Engineer: The site on this DUF2087 domain-containing protein from Actinomycetes is a nonpolar patch of helix surface edged by loops and charged side chains. A binder has to cover the patch while accommodating that polar rim.

The target sequence is MEFGYADPQAEKVLRTFIQDGRLVRFPAKRGRRRILLEHIAACFEPGRRFPEKEVDVVLRAWCHGGETDYVTLRRYLVDEDLLSREHGQYWRTGGWVA

The starting nanobody is QVQLVETGGGLVQAGGSLRLSCATSGFLEGVLLAGWYRQAPGKERELVASIIRGGLASYADSVKGRFTISRDNAKNTISLEMNSLKPDDTAVYYCNIILYEGGITWNWGQGTQVTVSS

In silico complex, binder last:
Amino acid sequence: MEFGYADPQAEKVLRTFIQDGRLVRFPAKRGRRRILLEHIAACFEPGRRFPEKEVDVVLRAWCHGGETDYVTLRRYLVDEDLLSREHGQYWRTGGWVA
Amino acid sequence: QVQLVETGGGLVQAGGSLRLSCATSGFLEGVLLAGWYRQAPGKERELVASIIRGGLASYADSVKGRFTISRDNAKNTISLEMNSLKPDDTAVYYCNIILYEGGITWNWGQGTQVTVSS
């Protein structure tokens, strides 16, 4: 399984916590967690707004069949400034921008 | 990379039915999430229906019970069966997929017009 990241540490984290396109578990260490969250944030197109229902559909797909609660995943994305929210609308605000 | 082609739109009377299809150039096995969105003039694009790799579907409240999303991995298609159509369903409908093949990409089709006349 290859994620296409130049940083070998990022590839290792993603291979550890993502199996068959799903999160198997969530990293406890913030540094490893940040890598995973930035990867998942790539699902959200910059410059678009997403109602919470649309965000949750994406996050449930990541969490389906695994140990991770999608509400916890959503909270982390906001807490790490990868998504911002206002009045039930979300948008991409963090991570690498080209 | 992956091309999406929507078909099946058109003009239909209220109460009628349409079936939209989204043909993908890639294998659906790598699709994390597939969905149908719609955008009416002057409105924001909204999610209509979605389906994950495991087959679990989700629907907007406004279409629940009338629309059905399905995926056929052998044919690389994602379909939306629309029944009991209402004028409020008039919009351009877009197919979207999120692929997971060595990375994450999101891909949109060009859209297909659905017009429901009263």
């Amino acid at each position: 399984m290859e994620f296409g990241y130049a940083d070998p540490q990022a590839e290792k984290v993603l291979r550890t916590f993502i199996q068959d396109g799903r999160l198997v578990r969530f990293p406890a260490k913030r540094g490893r967690r940040r890598i995973l969250l930035e990867h998942i944030a790539a699902c959200f197109e910059p410059g678009r707004r997403f109602p919470e229902k649309e965000v949750d559909v994406v996050l449930r797909a990541w969490c389906h069949g695994g140990e991770t609660d999608y509400v916890t995943l959503r909270r982390y994305l906001v807490d790490e400034d990868l998504l911002s929210r206002e009045h039930g609308q979300y948008w991409r605000t963090g991570g690498w921008v080209a | 990379q992956v091309q999406l082609v929507e078909t099946g739109g058109g003009l239909v009377q209220a109460g009628g039915s349409l079936r939209l299809s989204c043909a993908t150039s890639g294998f659906l096995e790598g699709v994390l999430l597939a969905g149908w969105y719609r955008q009416a003039p002057g409105k924001e694009r909204e999610l209509v229906a979605s389906i994950i790799r495991g087959g679990l579907a989700s629907y907007a409240d406004s279409v629940k019970g009338r629309f059905t999303i399905s995926r056929d991995n052998a044919k690389n298609t994602i379909s939306l069966e629309m029944n009991s159509l209402k004028p409020d369903d008039t919009a351009v409908y877009y197919c979207n997929i999120i692929l997971y093949e060595g990375g994450i990409t999101w891909n949109w089709g060009q859209g297909t017009q659905v017009t429901v006349s009263s």

Analyst: Structures and binding effects alike are computed here, not measured. Numbering runs sequentially along each chain, without an antibody scheme, and every mutation is in the nanobody. The starting design is the baseline until a mutant beats it.

Engineer: Is Gly103Ser likely to reinforce the interaction?

Analyst: No, it is likely left about as is. Gly103, in CDR3, only grazes target Phe3, so there may be little to lose. The serine mutant cannot be placed reliably, though, and the baseline stays.

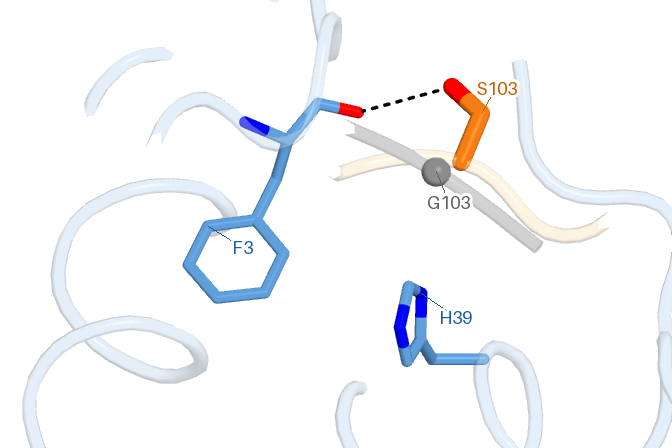
Gly103Ser near target Phe3 and His39, with the old side chain gray, the new one orange and target residues blue. Throughout, dashed lines are the polar contacts of just the one model drawn; a bond that most other predictions lack is treated as absent in the text.

Engineer: Describe the change in predicted affinity from Leu32Gly.

Analyst: Predicted affinity falls. Leu32, in CDR1, rests against target Ala61 and Trp62. The mutant's pose is uncertain, but glycine presumably leaves that nonpolar surface uncovered and loosens the loop.

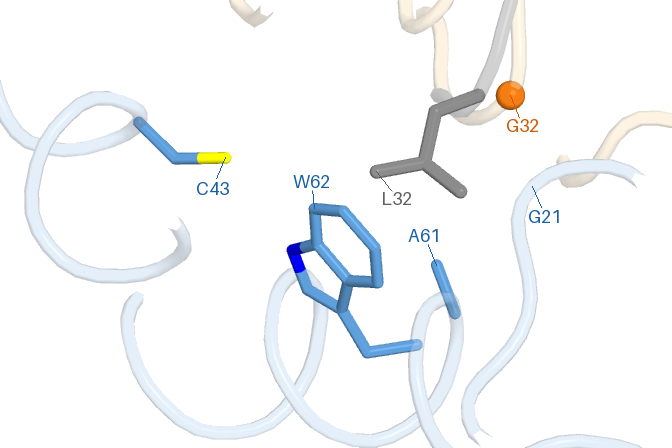
Leu32Gly laid onto the baseline pose, with target Ala61 and Trp62.

Engineer: Is Leu32Gly+Ile104Thr an upgrade?

Analyst: No, it's a predicted downgrade, with no dependable pose. Ile104, in CDR3, touches target His39, Ala42, Cys43 and Trp62. Threonine would bring a hydroxyl into that largely nonpolar contact, but Leu32Gly already does harm alone, so threonine's share is unknown.

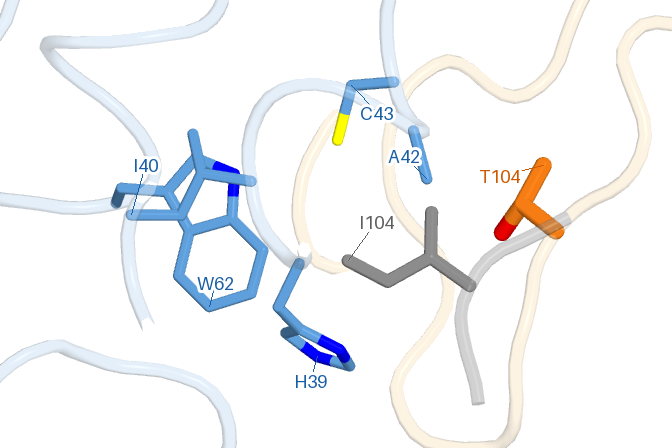
Ile104Thr laid onto the baseline pose, with target His39, Ala42, Cys43 and Trp62.

Engineer: Is Ile98Pro+Tyr100Leu a weaker or stronger partner?

Analyst: Weaker, the prediction suggests, and its placement is unclear. In CDR3, Ile98 meets target Cys43, while Tyr100 lies against target Phe3, Ile18, Gly21 and Trp62. Proline constrains the backbone and leucine lacks the broad ring, so either could be responsible.

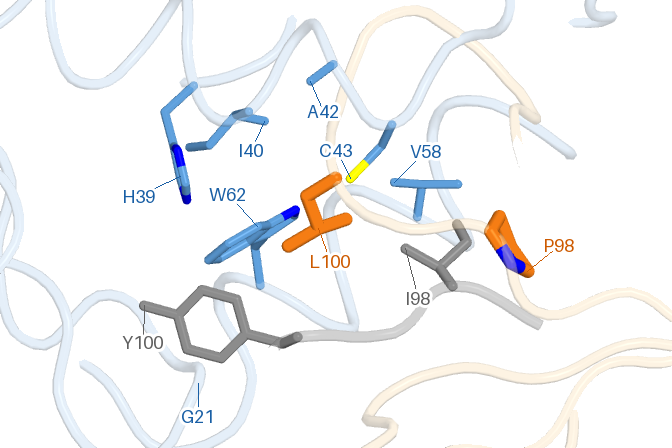
Ile98Pro+Tyr100Leu laid onto the baseline pose, with target Gly21, Cys43 and Trp62.

Engineer: Would Tyr100Ser+Gly102Asp reinforce the interaction?

Analyst: No, it is likely undermined, and no clear pose emerges. Serine removes the ring that meets target Phe3 and Trp62. Gly102 skims target Glu2, Phe3 and Gly4, where aspartate might crowd the backbone or repel the glutamate.

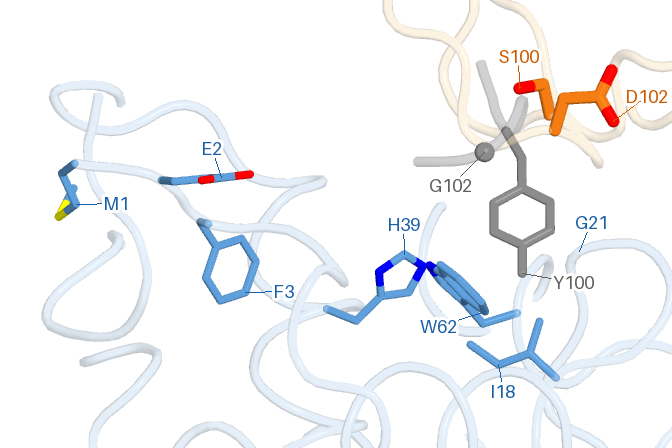
Tyr100Ser+Gly102Asp with target Glu2, Phe3, Ile18 and Trp62.

Engineer: What happens to predicted affinity with Ser58Leu+Trp106Leu?

Analyst: It falls, and the pose is unresolved. Ser58, in CDR2, hardly reaches target Val57. Trp106, in CDR3, hydrogen-bonds to the backbone of target Ala42 and leans on target Cys43 and Glu45. Leucine has no side-chain donor, a plausible cause, though the pair cannot be separated.

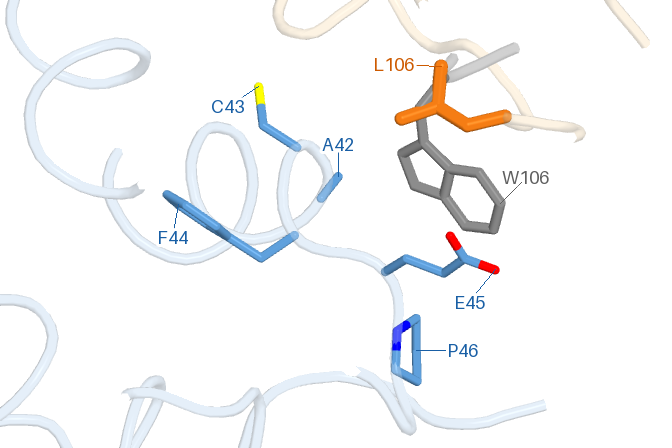
Trp106Leu laid onto the baseline pose, with target Ala42, Cys43 and Glu45.

Engineer: Does Leu32Ser upgrade the baseline?

Analyst: No, it's a modelled downgrade, without a trustworthy pose. Serine, like glycine, is too short to replace leucine against target Ala61 and Trp62. Together these mutants suggest that the position needs nonpolar bulk.

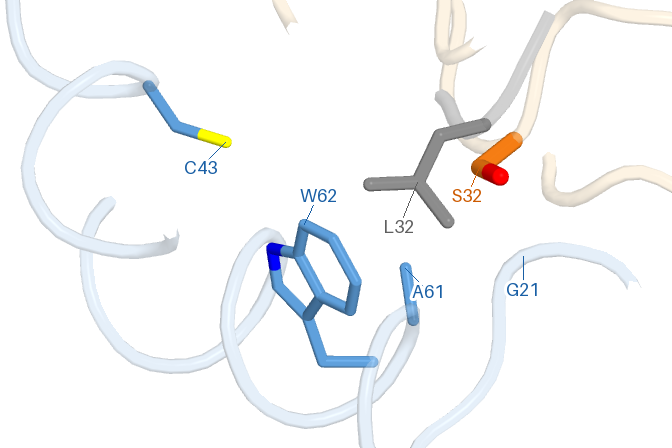
Leu32Ser laid onto the baseline pose, with target Ala61 and Trp62.

Engineer: Does Ile52His+Ile98Phe make a weaker or stronger partner?

Analyst: Weaker, by prediction. Ile52, in CDR2, contacts target Ala61 and His64, and Ile98 contacts target Cys43. Rigid rings may fit poorly where branched aliphatic chains sit, but there is no firm pose to show it.

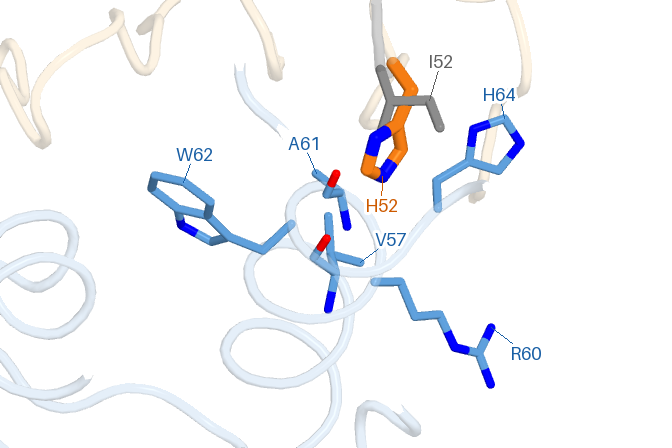
Ile52His laid onto the baseline pose, with target Ala61 and His64.

Engineer: Is Leu56Val+Tyr100Phe likely to reinforce the interaction?

Analyst: Yes, it is likely reinforced, and this becomes the baseline. The pose shifts. In CDR2, Leu56 has no consistent contact, whereas Val56 nestles against target Arg22, Ala61 and His64. Phe100, lacking the hydroxyl, leaves tyrosine's partners for target Gly4 and Tyr5.

Elsewhere in the nanobody, Leu32 trades target Ala61 for His39, Leu33 trades target Val57 for Cys43, and Ile52 trades target His64 for Gly21. The gain may come from this overall reseating, and neither mutation can take sole credit.

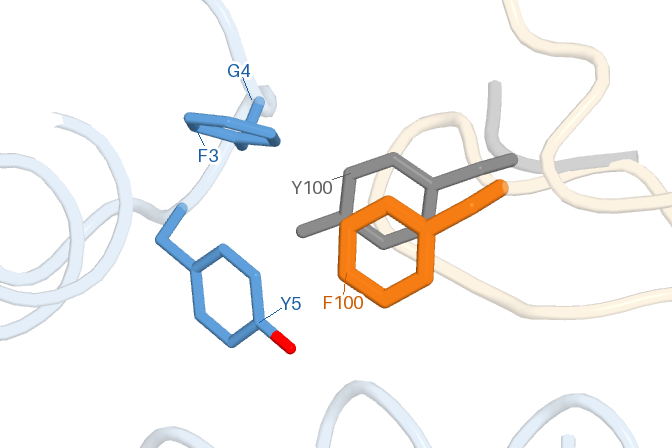
Tyr100Phe with the old binder laid onto the new pose, beside target Phe3, Gly4 and Tyr5.

Engineer: Describe the predicted affinity after Leu33Ile+Tyr59Lys.

Analyst: Predicted affinity falls sharply, with no reliable pose. Leu33, in CDR1, covers target Cys43 and Val58, and isoleucine's earlier branch could spoil that fit. Tyr59, in CDR2, brushes target Val57 and Arg60, so lysine could also introduce charge repulsion.

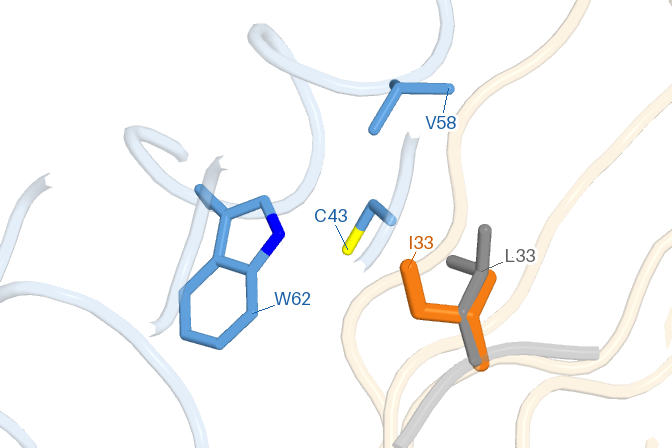
Leu33Ile laid onto the baseline pose, with target Cys43, Val58 and Trp62.

Engineer: Is Leu32Tyr+Gly54Tyr an upgrade?

Analyst: No, it's a large predicted downgrade. Leu32 now sits among target His39, Ala42, Cys43 and Trp62, while Gly54, in CDR2, just reaches target Asp20 and Gly21. Tyrosine may be too bulky in either place, although the mutant's arrangement is uncertain.

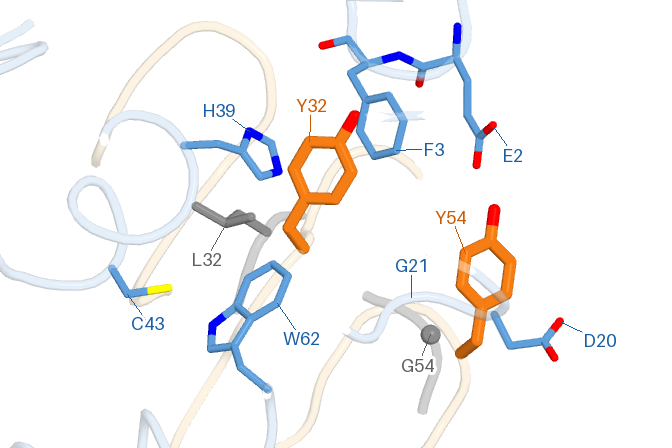
Leu32Tyr+Gly54Tyr laid onto the baseline pose, with target Asp20, Gly21, His39 and Trp62.

Engineer: Is Ile104Val+Trp106Leu a weaker or stronger partner?

Analyst: Much weaker, it appears from the prediction, and it lacks a settled pose. Valine shortens a side chain touching target Ala42 and Trp96. Leucine removes the donor to the target's Ala42 backbone and the ring against its Glu45 and Pro46. Both mutants carrying Trp106Leu fare badly, which casts suspicion on it without isolating it.

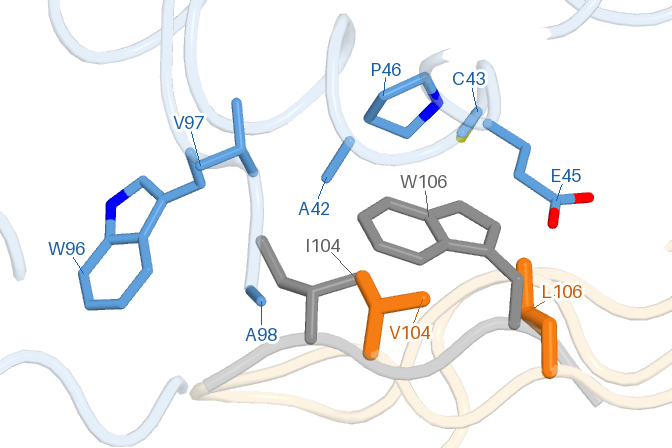
Ile104Val+Trp106Leu laid onto the baseline pose, with target Ala42, Glu45, Pro46 and Trp96.

Engineer: Is Ala57Met likely to reinforce the interaction?

Analyst: No, it is likely undermined. The nanobody's Ala57, in CDR2, makes only glancing contact with target Ala61. Methionine might lack room, but with no credible pose the contacts leave this unexplained.

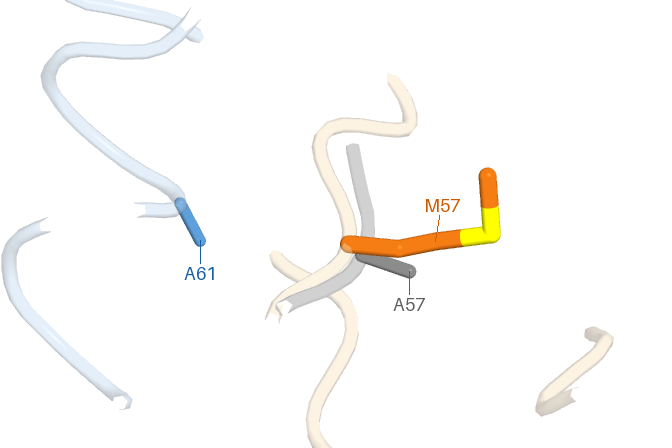
Ala57Met laid onto the baseline pose, with target Ala61.

Engineer: How does predicted affinity change with Trp106Tyr?

Analyst: Predicted affinity rises greatly, making this the baseline. Tyr106 keeps the hydrogen bond to the target's Ala42 backbone and the contacts with its Glu45 and Pro46, and adds a hydrogen bond to target Arg92. Tryptophan's NH only donates, whereas a phenolic hydroxyl can also accept, which probably explains the gain. It comes despite nanobody Ile52 losing target Gly21.

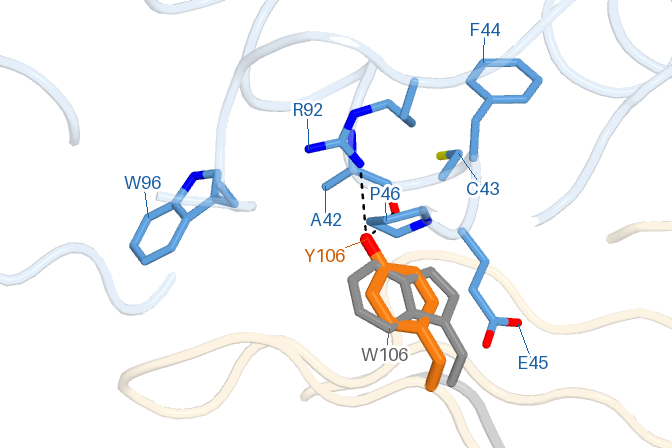
Trp106Tyr with target Ala42, Glu45, Pro46 and Arg92.

Engineer: Is Ile52Leu+Glu101Asp an upgrade?

Analyst: Yes, it's a predicted upgrade, and both mutations carry forward. Leu52 keeps target Ala61 and Trp62 but lets go of target Arg22. Neither acid at CDR3 position 101 holds a lasting contact.

Nanobody Tyr106 gains target Ala98, while Ile104 loses target Trp96. In the framework, Tyr37 loses its hydrogen bond and packing with target Arg48, and Arg45 comes near that like charge. These contacts don't readily explain the improvement.

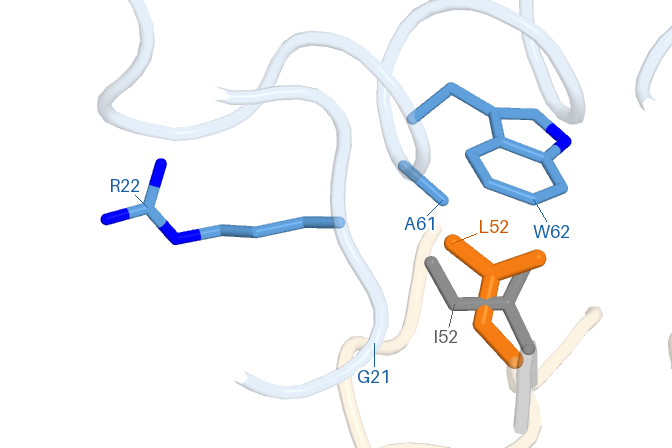
Ile52Leu with target Arg22, Ala61 and Trp62.

Engineer: Is Tyr106Asp a weaker or stronger partner?

Analyst: Far weaker, as modelled, with no convincing pose. Aspartate might seem to suit target Arg92, but it is short, cannot donate to the target's Ala42 backbone, and would put negative charge near target Glu45. It also gives up the ring against target Pro46 and Ala98.

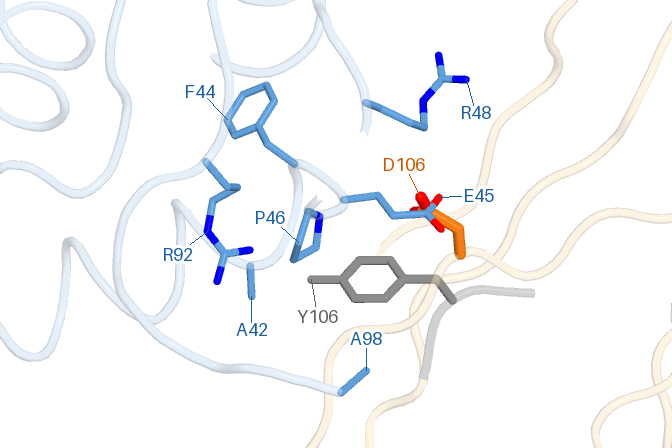
Tyr106Asp laid onto the baseline pose, with target Ala42, Glu45, Pro46 and Arg92.

Engineer: Would Ile104Leu reinforce the interaction?

Analyst: No, it is likely about unchanged, so isoleucine stays. Leucine keeps target Ala42 and exchanges target Ala98 for Trp96. One nonpolar contact seems to compensate for the other.

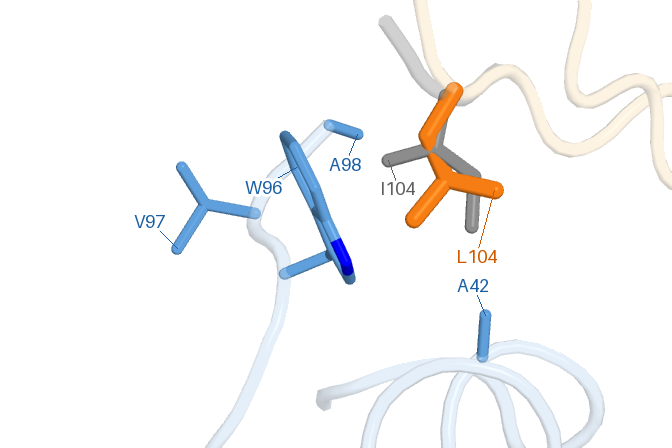
Ile104Leu with target Ala42, Trp96 and Ala98.

Engineer: Describe the change in predicted affinity from Ile98Leu.

Analyst: Predicted affinity falls steeply. Leu98 keeps target Cys43 and adds target Ala42, and nanobody Tyr37 regains its hydrogen bond and packing with target Arg48. However, the backbone hydrogen bond between nanobody Gly102 and target Gly4 disappears. Isoleucine's beta branch may hold CDR3 in the shape that bond requires.

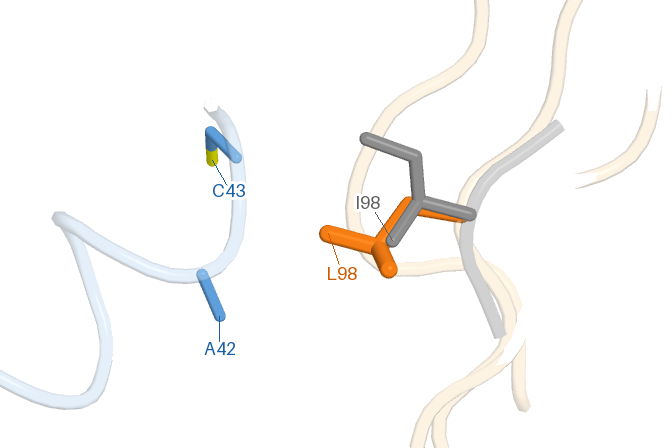
Ile98Leu with target Ala42 and Cys43.

Engineer: Which design comes out best?

Analyst: The one carrying Ile52Leu+Leu56Val+Tyr100Phe+Glu101Asp+Trp106Tyr. It is predicted to bind far better than the start, and its interface is modelled with confidence.

Its sequence is QVQLVETGGGLVQAGGSLRLSCATSGFLEGVLLAGWYRQAPGKERELVASILRGGVASYADSVKGRFTISRDNAKNTISLEMNSLKPDDTAVYYCNIILFDGGITYNWGQGTQVTVSS

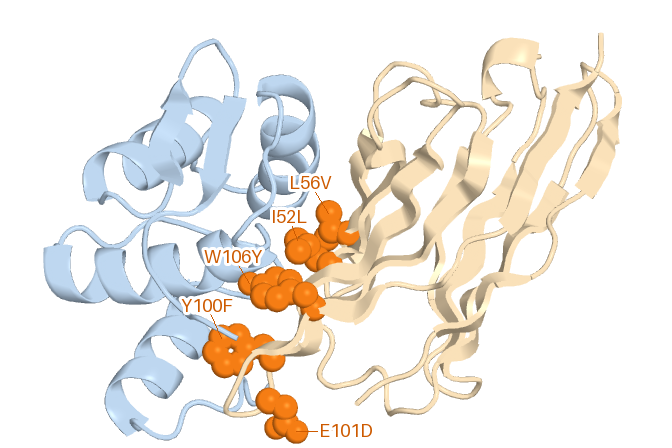
The whole final complex, with the target pale blue, the binder pale orange and side chains that differ from the start as orange spheres.

Engineer: What does this target want from a binder?

Analyst: The predictions favor aliphatic side chains over the target's helical patch around Ala42, Cys43, Val58, Ala61 and Trp62, supplied by nanobody Leu32, Leu33, Leu52, Val56 and Ile98. Shape matters unevenly: position 98 prefers isoleucine to leucine, while 104 accepts either.

At the rim, they favor tyrosine at nanobody position 106, whose ring covers target Pro46 while its hydroxyl can link target Ala42 and Arg92. The best design also sets Phe100 against target Tyr5 and Trp96, and pairs the Gly102 backbone with target Gly4.

They disfavor glycine or serine at nanobody position 32, methionine at 57 and aspartate at 106. Leucine at 106, small polar residues at 100 and rings at 32, 52 or 98 are also suspect, though those appear only alongside other mutations.